# Nanobody design against a phage head-tail adaptor

The target is a phage head-tail adaptor from bacteria, and its sequence here may cover only one domain. The binder is a 112-residue nanobody (VHH).

Target sequence: MNPGELNCRITLLAEVKTADGQGGYETEYVSRAALWAKIMPVTAKTTDQYEQMTPEILYRIIIRYRRDVAVTDRIQYGSREFEQIGPPVDIEEKHAYLRLECREVVADAADD

Starting nanobody: EVQLVESGGGLVQAGGSLRLSCVASGIIIRLHAMAWYRQPPGNERDWVATIQGDLTAYADSVKGRFTVSRDNAKNTLYLQMNSLEPEDTATYYCWDAEYDIWGQGTLVTVSS

Folding the sequences together gives this model.
């Protein structure tokens, strides 16, 4: 990885769960870091309902290694927000870069 | 000029308490996401806590022992640290997410 390839400025968001007073939780996000990242679109196939494959654009986000990234953290880039679909991966176990596999959060994302 | 200035660090015995302050000038921090970080000797900076509006989030290692708060009249961010452990020894920094600026840090040493 060439360090100059990390050219997107992102905000790392921590998850906050607040009791809603009815036995459930409201989930909110707060800023916890500003970082340089590389954001790469990745086409992935998903098996949706009815066993039909629908292409989905996922995102691979590369940042410098850090030990404090939680799988529940989100990534904000400008007006765009991404959620992780698995835990952060230490690339080649070298403690140099993390790979975050993400999908974009959209206003109508509940339409699945 | 926008500045963040930390104070309140010092030497404390394990099990003790300290309160750190971060005084902001040149900005009003009332509506900003603000965070505390710490850098243990010879290590990277680690996120400790964020306050954003009425929401607070904490690293797992400090939950239940540390409390982040803000005094808007004094334009000051606080970190109350209780039940201190030698592992809490670090230089503590405050961070403003909106301006992406850091203070100079204040050293906390926890002796056994």
């Amino acid at each position: 990885m060439n360090p100059g390839e990390l050219n997107c400025r992102i905000t790392l968001l921590a998850e906050v769960k607040t009791a809603d007073g009815q036995g459930g939780y409201e989930t909110e996000y707060v800023s916890r870091a500003a970082l340089w990242a590389k954001i790469m679109p990745v086409t992935a196939k998903t098996t949706d309902q009815y066993e039909q494959m629908t292409p989905e654009i996922l995102y691979r986000i590369i940042i410098r290694y850090r030990r404090d990234v939680a799988v529940t953290d989100r990534i904000q880039y400008g007006s765009r927000e991404f959620e992780q679909i698995g835990p952060p991966v230490d690339i080649e176990e070298k403690h140099a870069y993390l790979r975050l596999e993400c999908r974009e959060v959209v206003a109508d994302a509940a339409d699945d | 000029e926008v500045q963040l200035v930390e104070s309140g660090g010092g030497l404390v015995q394990a099990g003790g308490s300290l309160r750190l302050s971060c005084v902001a000038s040149g900005i009003i921090i009332r509506l900003h996401a603000m965070a505390w970080y710490r850098q243990p000797p010879g290590n990277e900076r680690d996120w400790v806590a964020t306050i954003q509006g009425d929401l607070t989030a904490y690293a797992d290692s400090v939950k239940g022992r540390f409390t982040v708060s803000r005094d808007n009249a004094k334009n000051t961010l606080y970190l109350q640290m209780n039940s201190l452990e030698p592992e809490d020894t670090a230089t503590y920094y405050c961070w403003d997410a909106e301006y992406d600026i850091w203070g100079q840090g204040t050293l906390v040493t926890v002796s056994s």

Numbering is sequential along each chain, with no antibody scheme. The target's site comprises strand residues R9, T11, A14–V16, T18 and E28–A34, plus the loop Y65–D68. All structures and binding outcomes are computed, with no affinity measurements behind them.

Each step mutates the running best, initially the starting nanobody. Mutations are always in the binder and carry forward only when the variant is predicted to bind better.

## CDR2 and the surface around target V30

In step 1, L55→N/A57→H/D100→E is predicted to be very harmful for binding. Beforehand, binder L55 rests against target E28 and V30, A57 grazes target A14, V16 and V30, and D100 in CDR3 forms a salt bridge with target R9. The variant cannot be placed reliably, so no single mutation can be blamed.

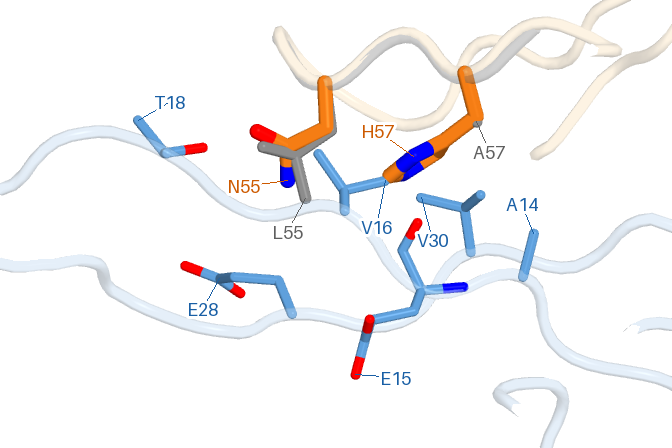
L55→N/A57→H is overlaid on the earlier pose near target V16, E28 and V30, with old side chains gray, new ones orange and target residues blue. Dashes in these pictures mark polar contacts in a single prediction; the text follows the consensus of the predictions, so the two can differ.

The computed outcome of step 2, T50→N/Q52→E, is a large loss of binding. Both original residues lie against target V30 and hydrogen-bond to the backbone of target S31. No dependable pose emerges, perhaps because asparagine repositions the polar group and glutamate lacks glutamine's hydrogen-bond donor.

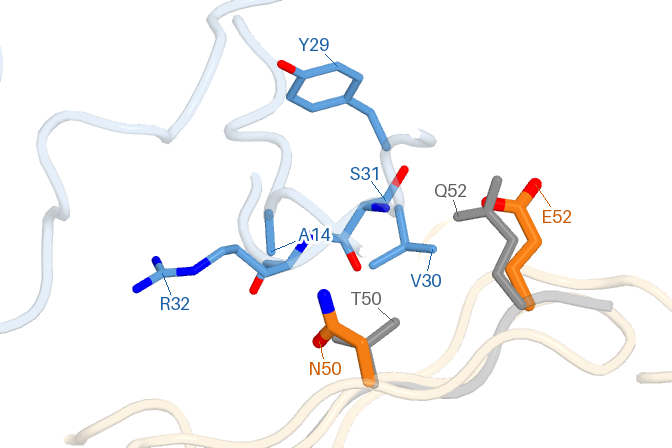
T50→N/Q52→E is superimposed on the earlier pose beside target V30, S31 and R32.

Relative to the running best, Q52→D/D54→N/A97→N in step 3 reduces predicted binding. The shorter D52 still meets target V30 but loses the bond to the target's S31 backbone, a plausible cause. In CDR3, N97 packs against and hydrogen-bonds to target S31, which alanine only brushed. Binder position 54 has no lasting contact either way.

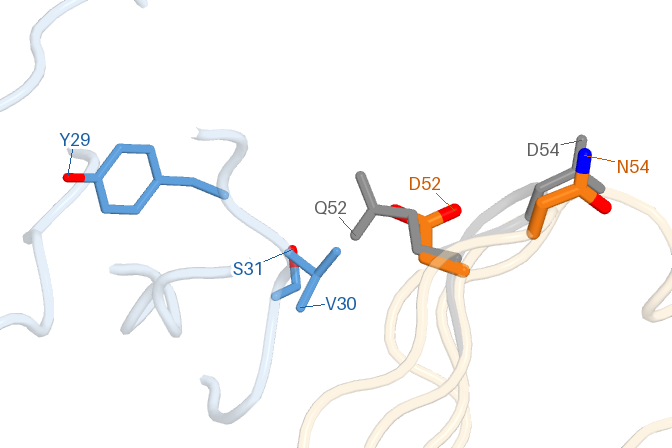
Q52→D/D54→N is shown with target Y29, V30 and S31.

## The CDRs along the target's E28–A34 strand

Step 4, A33→Q, makes the nanobody bind far worse in the prediction. The binder's A33, in CDR1, just reaches target S31, and the variant has no trustworthy placement. This isolated change suggests a closely fitted spot that does not accommodate a long polar side chain.

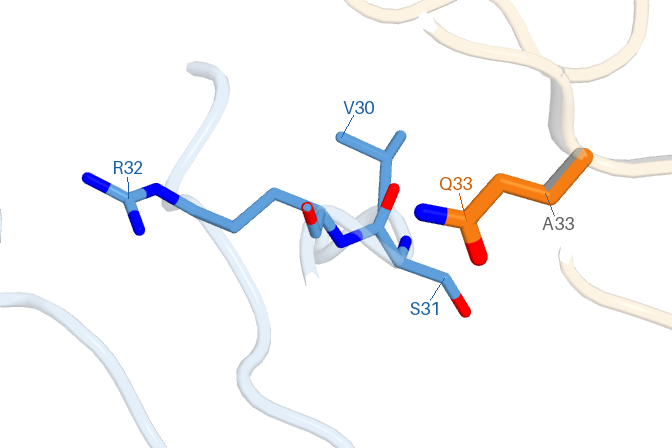
A33→Q is laid onto the earlier pose next to target V30, S31 and R32.

In step 5, A33→L/A57→G/D100→E is expected to harm binding greatly. It alters two alanines with marginal contacts and lengthens the acid paired with target R9. With the bound arrangement uncertain, the contacts cannot separate these effects.

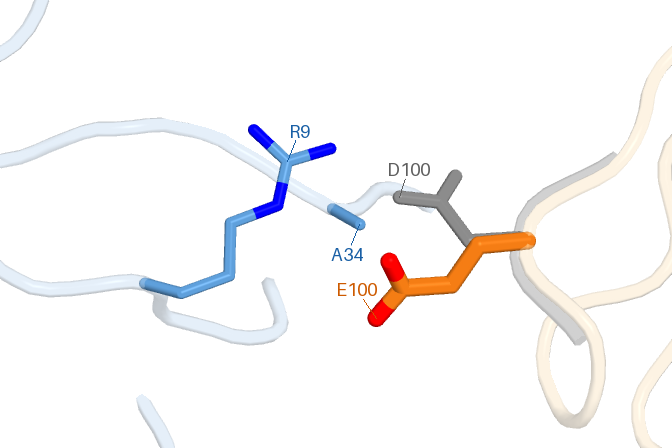
D100→E is overlaid on the earlier pose with target R9 and A34.

The modelled outcome of step 6, L31→N/Q52→D/A97→S, is a loss of binding. Binder position 31 in CDR1 has no stable contact before or after, and S97 skims target S31 as alanine did. As in step 3, D52 keeps target V30 but gives up the backbone bond, strengthening the inference that glutamine's reach and amide matter.

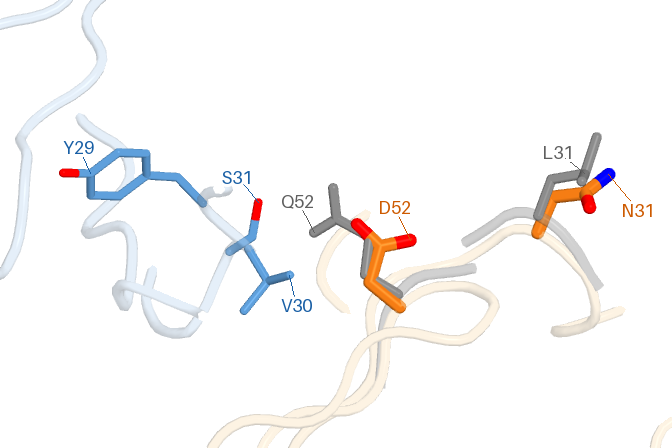
Q52→D/L31→N is shown with target Y29, V30 and S31.

Compared with the running best, A33→M/L55→F/A97→S in step 7 sharply reduces predicted binding. Bulkier side chains replace those facing target S31 and the target's E28/V30 patch, and no convincing pose results. Step 4 makes binder position 33 a suspect, though phenylalanine may also fit poorly.

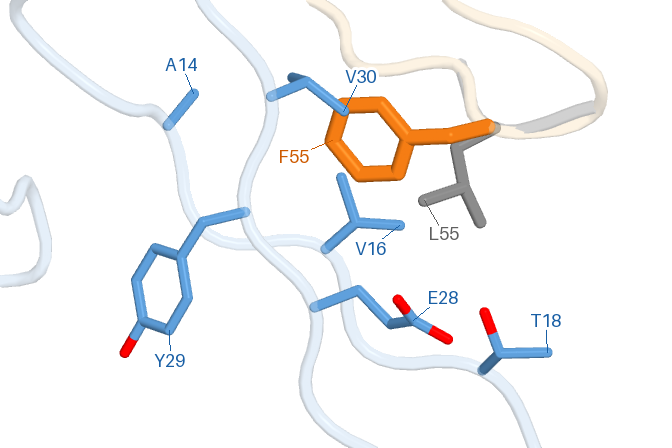
L55→F is superimposed on the earlier pose near target V16, E28 and V30.

Step 8, T50→D/L55→F, is predicted to make the nanobody bind much worse. Its position on the target is unresolved. Aspartate removes threonine's methyl and hydroxyl, which plausibly suit target V30 and the S31 backbone, but its effect cannot be separated from that of F55.

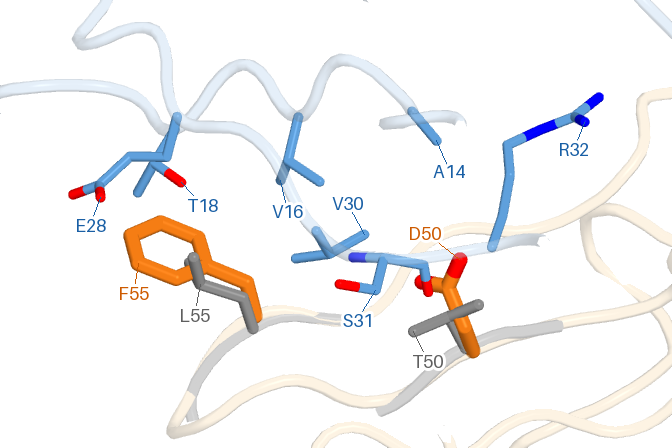
T50→D/L55→F is laid onto the earlier pose beside target E28, V30 and S31.

In step 9, T50→L/L55→R is computed to be severely harmful for binding. Leucine's side chain cannot hydrogen-bond to the target's S31 backbone, and arginine brings charge to a position that covered hydrophobic target V30. Either could matter, but there is no reliable complex to inspect.

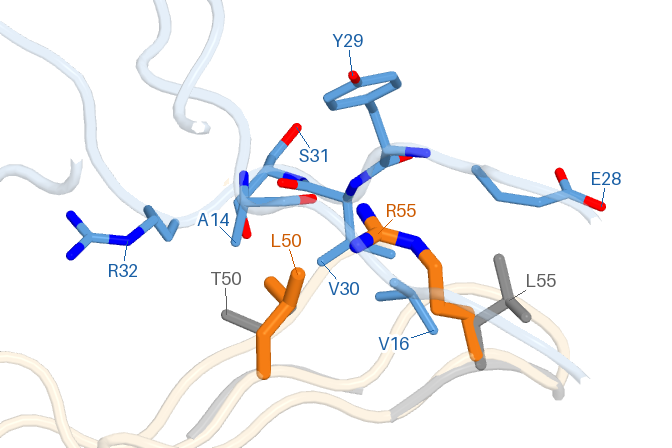
T50→L/L55→R is overlaid on the earlier pose with target E28, V30 and S31.

## CDR3 opposite target R9 and S31

The predicted outcome of step 10, D100→I, is a large loss of binding. Isoleucine cannot replace aspartate's salt bridge to target R9, and the variant finds no well-defined pose. Since nothing else changes, the charge pair appears important.

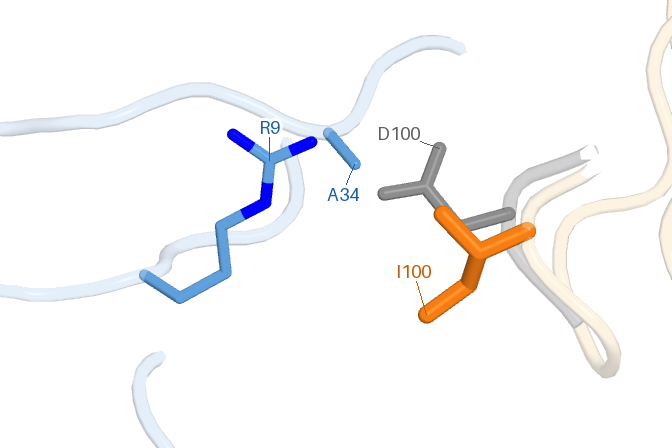
D100→I is superimposed on the earlier pose near target R9 and A34.

Relative to the running best, A97→N in step 11 improves modelled binding. Asparagine sits against target S31, where alanine made only glancing contact, so a modestly larger polar side chain probably fills the space better. The hydrogen bond of step 3 is not seen here, and that step's loss now points to its other mutations. N97 carries forward.

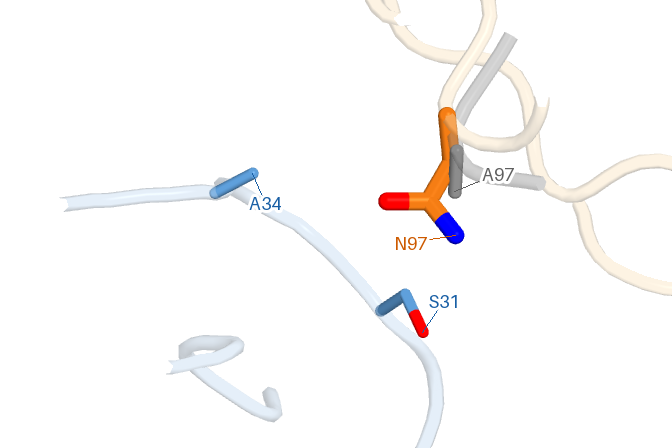
A97→N is shown with target S31 and A34.

## CDR1, CDR2 and the edge near target V16

Step 12, A33→G/A57→S, makes the nanobody bind far worse by prediction. Binder A33 lightly touches target S31, and A57 skirts target A14–V16 and V30. Glycine may loosen CDR1, and serine adds a hydroxyl beside mostly nonpolar residues, but the variant's placement is too uncertain to confirm either idea.

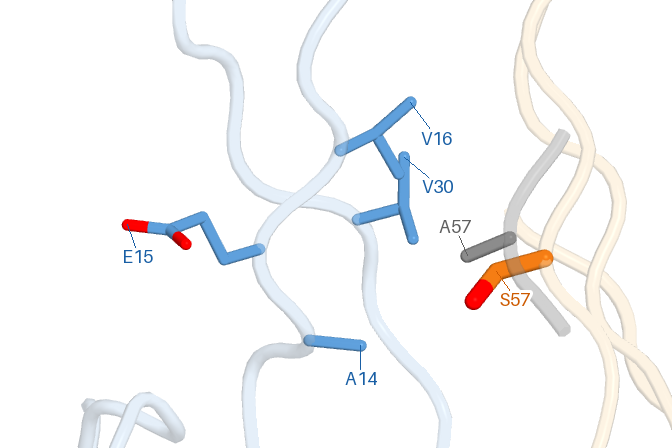
A57→S is shown with target A14, E15, V16 and V30.

In step 13, L55→V/N97→R is predicted to be very damaging for binding. Valine may fall short of target E28 and V30, while arginine may be too large beside target S31. Without a credible pose, both remain conjecture.

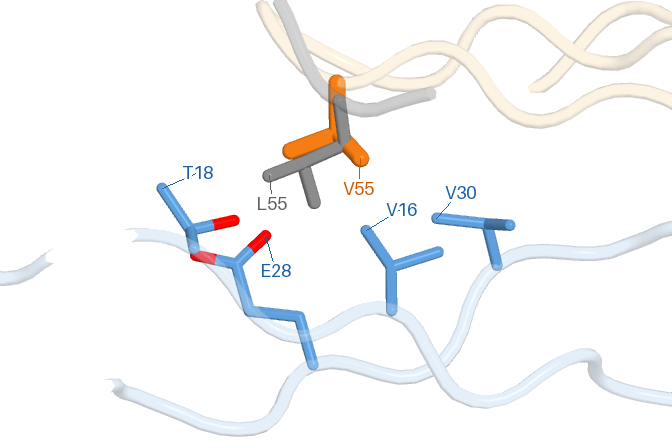
L55→V appears beside target V16, T18, E28 and V30.

The computed outcome of step 14, M34→I/T56→I, is a gain in binding. Binder position 34 in CDR1 still has no persistent contact, position 56 in CDR2 still just grazes target V16, and framework D46 loses its packing against target R67. The contacts do not explain the gain. I34 and I56 join N97 in the running best.

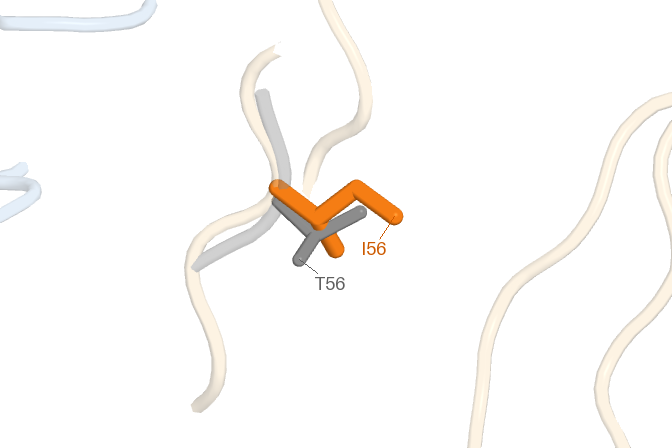
T56→I is shown with no target residue near enough to draw.

## The charged flanks at target E28 and R9

Against the running best, L55→K/D100→M in step 15 greatly reduces expected binding. K55 keeps the packing against target E28 and V30 and adds a salt bridge to that glutamate. M100 lies against target R9 and A34 but forfeits the salt bridge to R9. In light of step 10, that loss may outweigh the new pairing.

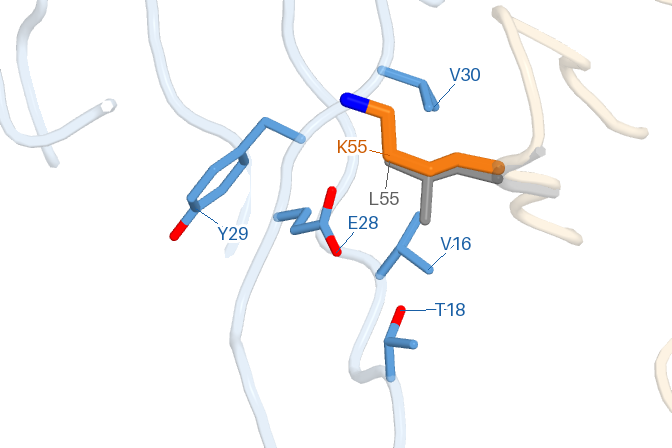
L55→K is shown with target V16, E28 and V30.

Step 16, R30→E/L31→N/D100→E, is predicted to make the nanobody bind better. The longer E100 preserves the salt bridge to target R9 and also reaches target A34, while binder L55 gains contact with target V16. Neither CDR1 position makes a steady contact before or after, though indirect effects are possible and no mutation earns sole credit. All three carry forward. D100→E also featured in steps 1 and 5, suggesting that its companions or the earlier background caused those losses.

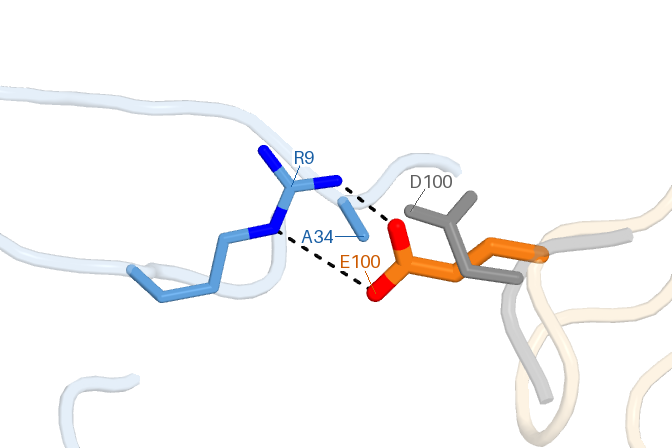
D100→E appears with target R9 and A34.

In step 17, A33→T/E100→W is modelled as very harmful for binding. Binder T33 settles against target S31, but N97 loses its own packing there. W100 contacts target R9 and A34 with no salt bridge, again suggesting that bulk cannot substitute for charge, although T33 may share the blame.

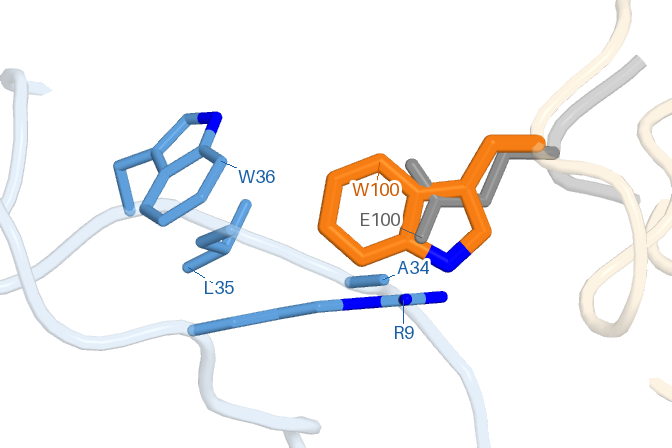
E100→W is shown with target R9, A34, L35 and W36.

## The whole interface

The overall best comes from step 16. It carries R30→E/L31→N/M34→I/T56→I/A97→N/D100→E and is predicted to bind far better than the start, with a confidently modelled interface.

Final nanobody: EVQLVESGGGLVQAGGSLRLSCVASGIIIENHAIAWYRQPPGNERDWVATIQGDLIAYADSVKGRFTVSRDNAKNTLYLQMNSLEPEDTATYYCWDNEYEIWGQGTLVTVSS

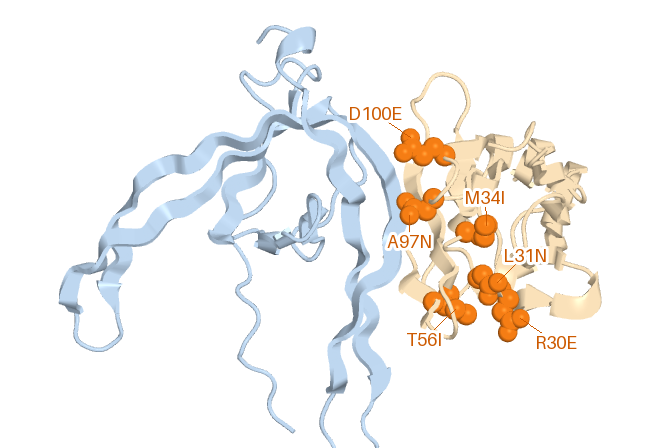
The final complex has the target in pale blue and the binder in pale orange, with side chains that differ from the start as orange spheres.

## What the site wants from a binder

The predictions favor an acid at binder position 100, opposite target R9, with glutamate also reaching target A34. Every variant with a hydrophobic residue there fares far worse. At binder position 97 they favor asparagine against target S31, the only gain traced to a single mutation.

In CDR2 they favor keeping T50 and Q52, which combine packing against target V30 with hydrogen bonds to the target's S31 backbone, and L55, an aliphatic cover for target V16, E28 and V30. The binder's small A33 and A57 are also best retained despite their faint contacts. All variants altering these five positions lose predicted binding, although only A33→Q is tested alone.

The remaining contacts are never mutated, so their value is inferred from the final model. Binder W95 lies across target R32–A34, and framework W47 covers target A14 and R32 while its backbone bonds to target D68. Binder Y37 hydrogen-bonds to target R66 and the R32 backbone, and binder N43 and D46 engage target R67 through a hydrogen bond and a salt bridge, respectively.

Overall, the predictions favor preserving this aromatic and polar base while avoiding acids at binder positions 50 and 52, size changes at 33, and loss of the negative charge at 100.